An isoleucine exposed on a strand was the landmark of this site on a DUF2147 domain-containing protein from an unclassified Sphingomonas. Side chains from the framework, CDR1 and CDR3 of a 113-residue nanobody converged on it.

The target sequence was: MRFLVLAASLVTAPALGQEAPAQPCARFAAFAPTKAPDLQGLWDFVMDAGPQLSRGYMAIGPIDGGWAGSLTPYSNNSLAIRSVTVDGTAVKLVVASREADVTFTGQLVEGGTMMCGTVAYHGGRIFPMIARHRPHLVYRPAG

The starting nanobody was: QVQLVESGGGLVQPGRSLRLSCAASGYDFSFFQMAWYRQAPGKQRELVASIFNDKFPEYADSVKGRFTISRDNGKNTVYLQMNSLKPEDTAVYYCNVGGTDYWGQGTQVTVSS

Predicted complex (target, then binder):
Amino acid sequence: MRFLVLAASLVTAPALGQEAPAQPCARFAAFAPTKAPDLQGLWDFVMDAGPQLSRGYMAIGPIDGGWAGSLTPYSNNSLAIRSVTVDGTAVKLVVASREADVTFTGQLVEGGTMMCGTVAYHGGRIFPMIARHRPHLVYRPAG
Amino acid sequence: QVQLVESGGGLVQPGRSLRLSCAASGYDFSFFQMAWYRQAPGKQRELVASIFNDKFPEYADSVKGRFTISRDNGKNTVYLQMNSLKPEDTAVYYCNVGGTDYWGQGTQVTVSS
Repeated sequence: MRFLVLAASLVTAPALGQEAPAQPCARFAAFAPTKAPDLQGLWDFVMDAGPQLSRGYMAIGPIDGGWAGSLTPYSNNSLAIRSVTVDGTAVKLVVASREADVTFTGQLVEGGTMMCGTVAYHGGRIFPMIARHRPHLVYRPAG
Repeated sequence: QVQLVESGGGLVQPGRSLRLSCAASGYDFSFFQMAWYRQAPGKQRELVASIFNDKFPEYADSVKGRFTISRDNGKNTVYLQMNSLKPEDTAVYYCNVGGTDYWGQGTQVTVSS
């Protein structure tokens, strides 16, 4: 019986030349939803921005029949998430920055508990990113 | 349906203070960055302040040290405390769900002697 040892790295560092991204999500279990996924809650993300990782969280909630929210890197101020769209397993996040929008494109994997894909920055640089839905989180308004 | 209702604007003398409020409904307020913008006659709408949580608000350079943004997630309300008001602060002030096209109708602030 062979044990499959998964690599510790969750994301591949960007290569020089910024070529088309590999298939970074093949290592995760495919997700086959039978109804529209519920994105509400907190998602912990890791983005591979070259020499170092960017970590933080997203707060995603329903608004006017769609999804939006905020993205907070641990090392910086929060950014608005203008929209989150889901089509089957395909996921797109549009994040406001001071200069131009930044787009995540990816898919839901691992039973819908993870997002895996790439972030496209202005200037054409592309970084792998994953996010994991926090289980059992019941958010409450601060009093 | 998303609704934002601003209040607290008015006419005040230079050096005085006003506190703006924006009551939000129709969405889960605590998940969203909230912002105040202003628009003076003949000018583009500009960001004044934004907040997601109390620890890291952001401000336009022209209002730093005079204005304070805060929020109460229990009341679904965002505030703008405006101290040491100047004539150049005269504008319509708008509440915004950060990053979205959801805006209040605005509240007028006029600073003049």

Every structure and verdict here came from computation, and no affinity was measured. Numbering runs sequentially along each chain and follows no antibody scheme.

That isoleucine, target I63, was surrounded by binder V2, Y27, F32 and Y102, while CDR2 lay against target Y57, S70, N77 and S78. Each round mutated the best design so far, called the parent.

The first round made D28M in CDR1, where the aspartate only grazed target Q40 and P62. Carrying D28M, the binder was predicted to attach far more firmly, and it became the parent. The methionine rested against Q40. Binder F31 traded target Q40 for L42, binder Q33 reached target A80, and binder F32 left target G61. A long, uncharged side chain probably covered this spot better than a short carboxylate, which is costly to take out of water.

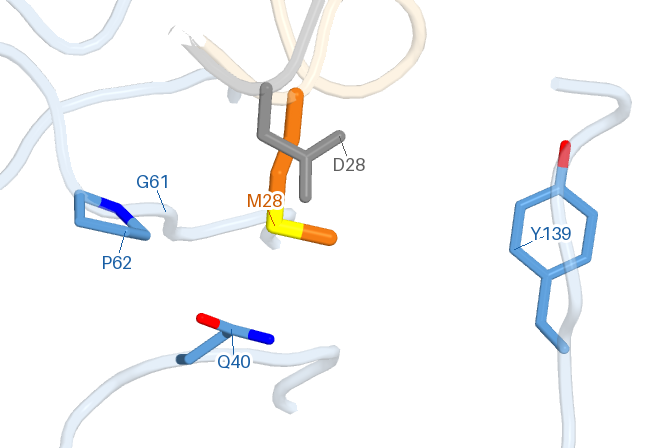
D28M beside target Q40, G61, P62 and Y139, with the old side chain gray, the new one orange and target residues blue. Each close-up shows one of several predicted models, with close polar atoms joined by dashes; a bond that most other predictions lack is treated as absent in the text.

Next came Q33Y in CDR1. The glutamine hydrogen-bonded to the backbone and side chain of target S78 and touched L79 and A80. Once Q33Y was made, the modelled interaction was severely undermined. The variant could not be placed reliably on the target, perhaps because a rigid ring was too large for the space.

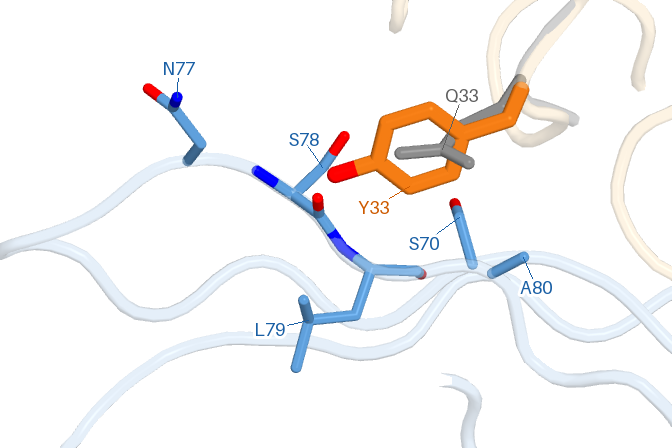
Q33Y laid onto the parent's pose, near target S70, S78, L79 and A80.

F31M replaced a CDR1 ring that lay across target G41, L42, A59, I60 and G61. In sum, the prediction was a large setback. Of those contacts the methionine kept only A59, although its backbone still hydrogen-bonded to target S70. Gains elsewhere, including a hydrogen bond from binder N53 to target Y57, did not compensate. Glycines leave the backbone exposed, and a flat aromatic face probably covered that surface better than a narrow, flexible chain.

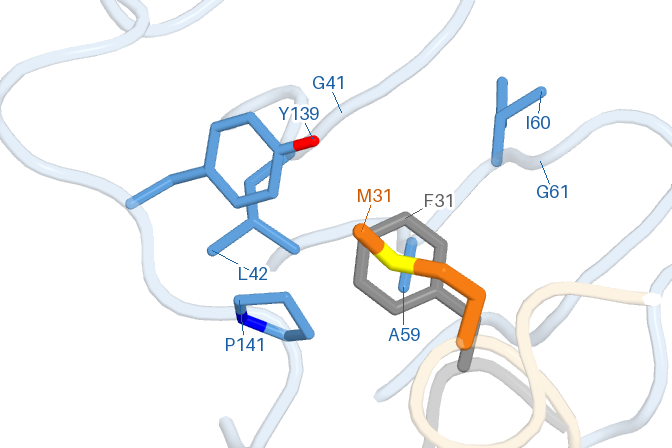
F31M among target G41, L42, A59, I60 and G61.

S30Y altered the neighboring serine, which touched target P141. Its computed effect on binding was negative. The tyrosine found no lasting partner, and binder F31 lost contact with target L42, suggesting that the added bulk disturbed the loop for no return.

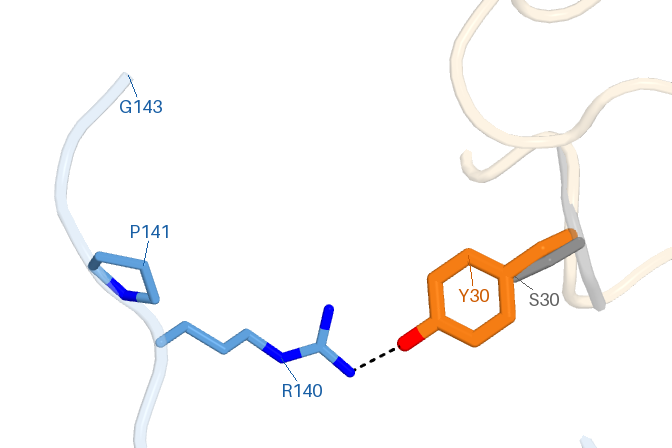
S30Y near target R140, P141 and G143.

The fifth round combined Q33L+F52Y+K55R. Binder Q33 met target S78, L79 and A80; in CDR2, F52 leaned on target Y57, S70 and S78, while K55 had no steady partner. The set outperformed the parent in the prediction and took its place. L33 gave up the glutamine's hydrogen bonds and nestled against target S70, S78 and L79. Y52 kept the ring's contacts and added a hydrogen bond to S70, and R55 showed no consistent contact in this model. The leucine's fit and the new hydroxyl were both plausible contributors, but no mutation was tested alone.

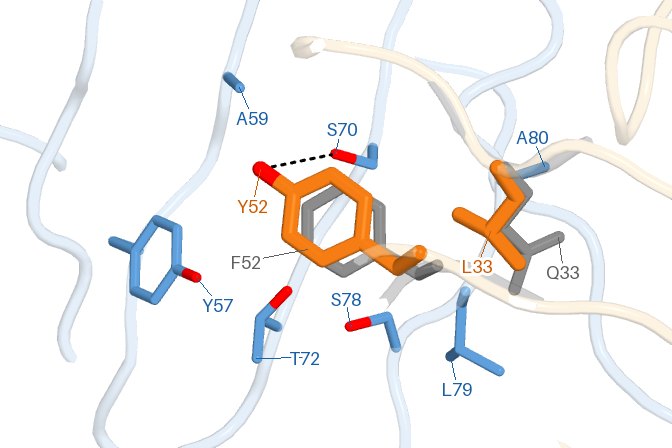
Q33L and F52Y with target Y57, S70, S78 and L79.

F56L+G99S+Y102F followed. In CDR2, F56 brushed target N77. In CDR3, the G99 backbone hydrogen-bonded to target R82, and Y102 lay against target I63 and D64, with a hydrogen bond to the latter. Placed in the parent, the set seemed highly unfavorable to predicted binding. No dependable binding geometry emerged. Removing the tyrosine hydroxyl or restricting the glycine backbone could have been responsible, but the effects could not be separated.

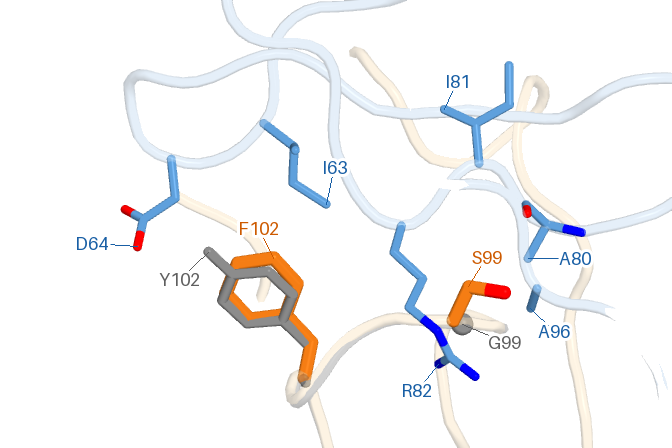
G99S and Y102F laid onto the parent's pose, near target I63, D64 and R82.

G98Y put a ring on a CDR3 glycine that had only marginal contact with target A80. With this mutation, the binder was expected to attach far less firmly. Its position on the target became uncertain. The glycine's sparse contacts did not necessarily mean there was room for a side chain.

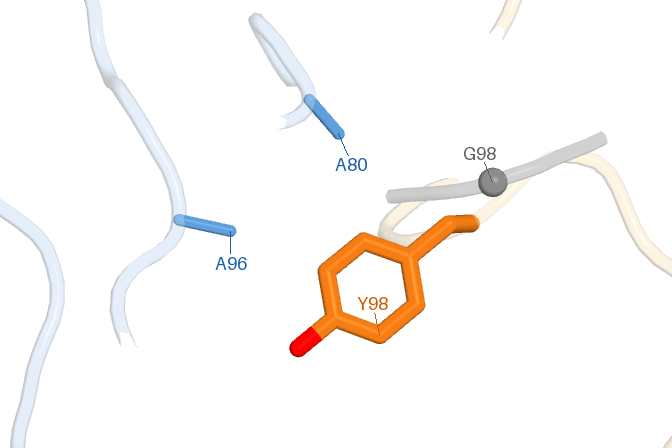
G98Y laid onto the parent's pose, beside target A80 and A96.

M28S revisited the methionine, which in this parent touched target Q40 and P62. Once serine was in place, the predicted interaction was greatly weakened. The models gave no trustworthy arrangement. Since neutral serine, like aspartate, fared worse than methionine, the earlier gain probably involved length and nonpolar surface as opposed to charge removal alone.

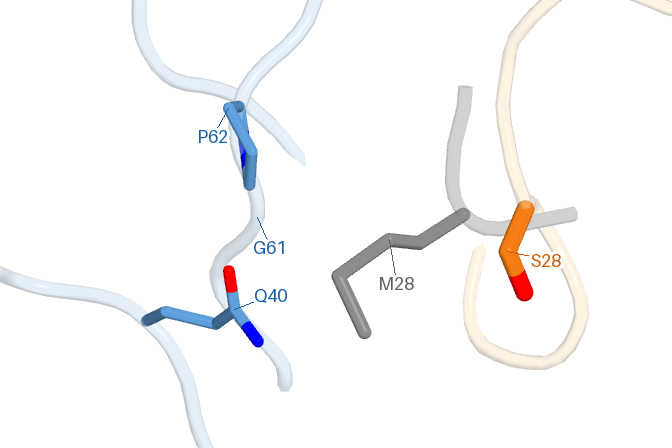
M28S laid onto the parent's pose, near target Q40, G61 and P62.

G99A added a methyl group to the binder glycine whose backbone bonded to target R82. The computed verdict was a major setback. No convincing complex formed in the models. Alanine has the same backbone bonding groups, so the likely trouble was crowding, or a loop conformation that only glycine adopts comfortably.

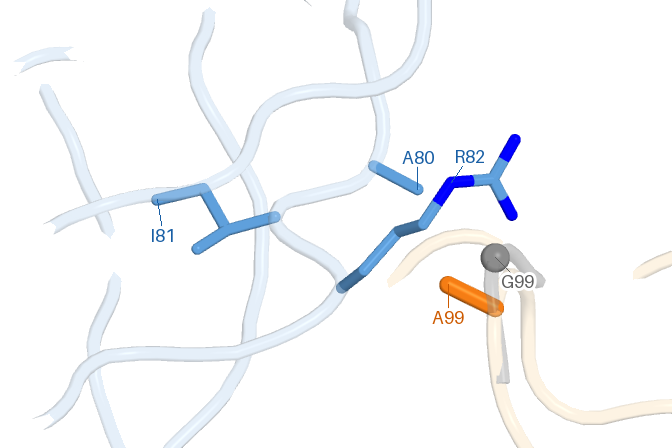
G99A laid onto the parent's pose, beside target A80, I81 and R82.

F32W enlarged the CDR1 ring that sat against target I63, A68 and G69. The effect on predicted binding was strongly negative. The binder's placement was too doubtful to assign contacts, but the indole may have exceeded the space that held the phenyl ring.

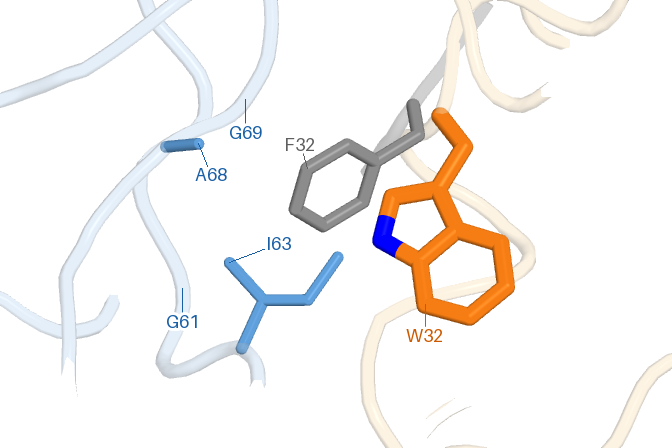
F32W laid onto the parent's pose, among target G61, I63, A68 and G69.

F56S+G99Y+Y102R returned to the binder residues that respectively skimmed target N77, bonded to R82, and covered I63 and D64. In the computed comparison, this set fell far below the parent. It had no well-defined seat on the target. Losing G99 might have sufficed, judging from G99A, so the round revealed little about whether an arginine could pair with target D64.

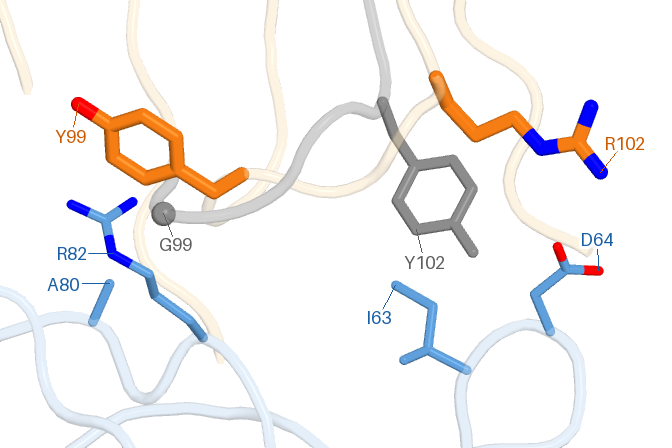
G99Y and Y102R laid onto the parent's pose, near target I63, D64, A80 and R82.

G98T placed a small, branched side chain at the glycine bordering target A80. In the parent, it appeared very unfavorable to modelled binding. Again the complex was left unresolved. With both threonine and tyrosine faring badly, tight clearance or a need for glycine's backbone freedom looked likelier than a problem peculiar to rings.

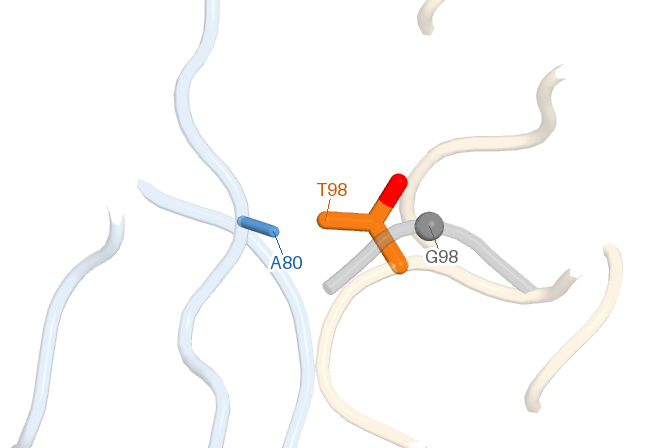
G98T laid onto the parent's pose, beside target A80.

F56A removed the CDR2 ring that made glancing contact with target N77. Carrying F56A, the binder was predicted to hold more firmly, and it became the parent. The alanine made no steady target contact, and binder M28 lost its contact with target P62. These changes did not explain the gain. The result did suggest that CDR3 had been the trouble in the earlier sets that also replaced F56.

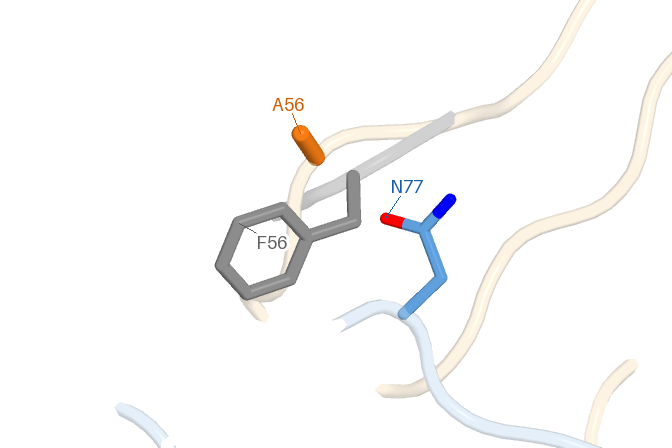
F56A beside target N77.

F32W+L33I+G98A changed the ring against target I63, A68 and G69, the leucine against S70, S78 and L79, and the glycine near A80. Once these mutations were made, the computed interaction was badly undermined. No reliable contacts could be read. F32W had already been damaging alone, so neither L33I nor G98A could be judged individually.

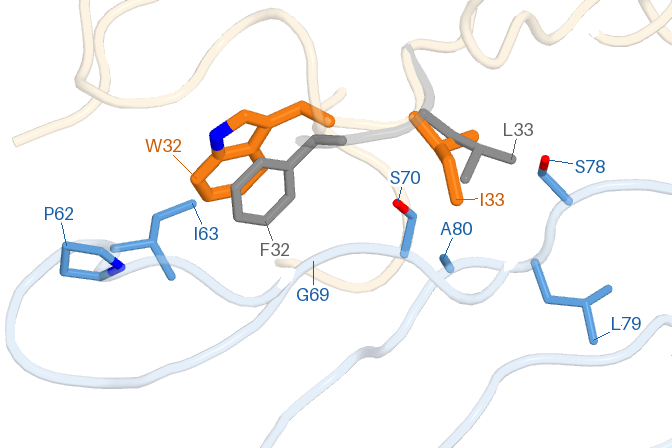
F32W and L33I laid onto the parent's pose, near target I63, G69, S70, S78 and L79.

F32I exchanged the same ring, resting on target I63, A68 and G69, for a branched aliphatic side chain. The prediction amounted to a large setback. The variant found no credible orientation. Together with F32W, this suggested that the patch called for phenylalanine's size and flat shape, beyond mere hydrophobicity.

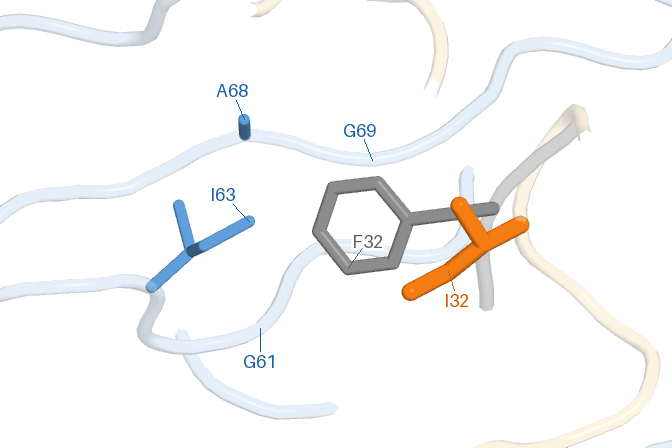
F32I laid onto the parent's pose, among target G61, I63, A68 and G69.

The best design carried D28M+Q33L+F52Y+K55R+F56A. It was predicted to bind far better than the start, and its interface was modelled with confidence.

Its sequence was: QVQLVESGGGLVQPGRSLRLSCAASGYMFSFFLMAWYRQAPGKQRELVASIYNDRAPEYADSVKGRFTISRDNGKNTVYLQMNSLKPEDTAVYYCNVGGTDYWGQGTQVTVSS

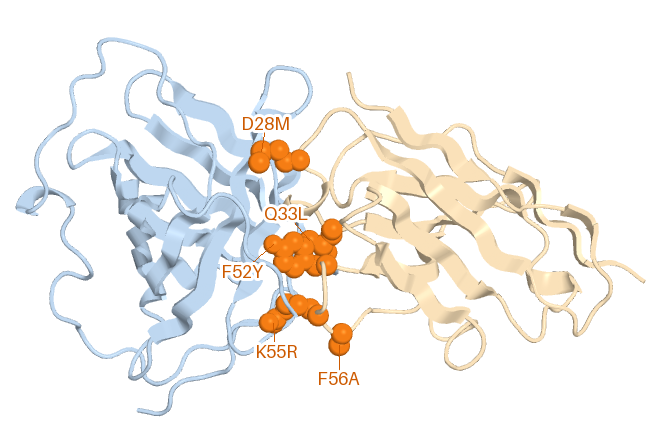
The whole final complex, with the target pale blue, the binder pale orange and side chains that differ from the start as orange spheres.

The predictions favored a largely nonpolar CDR1: methionine at 28 against target Q40, phenylalanine at 31 over G41 and A59 to G61, and phenylalanine at 32 against I63, A68 and G69. Leucine at 33 and tyrosine at 52, introduced together with R55, gathered around target S70 and S78, with both binder Y52 and the F31 backbone hydrogen-bonding to S70. In the final model, binder R55 also touched target T72 and bonded to S78 and the backbones of P73 and N76, while binder E58 bonded to target N77. Alanine was preferred to phenylalanine at binder position 56.

In CDR3, the favored designs kept glycines at 98 and 99, with the latter's backbone bonded to target R82. They also kept Y102 against target I63 and D64, although it was never varied alone. The predictions argued against adding side chains to those glycines, placing short polar residues at 28, putting tyrosine at 30 or 33, and replacing the phenylalanine at either 31 or 32.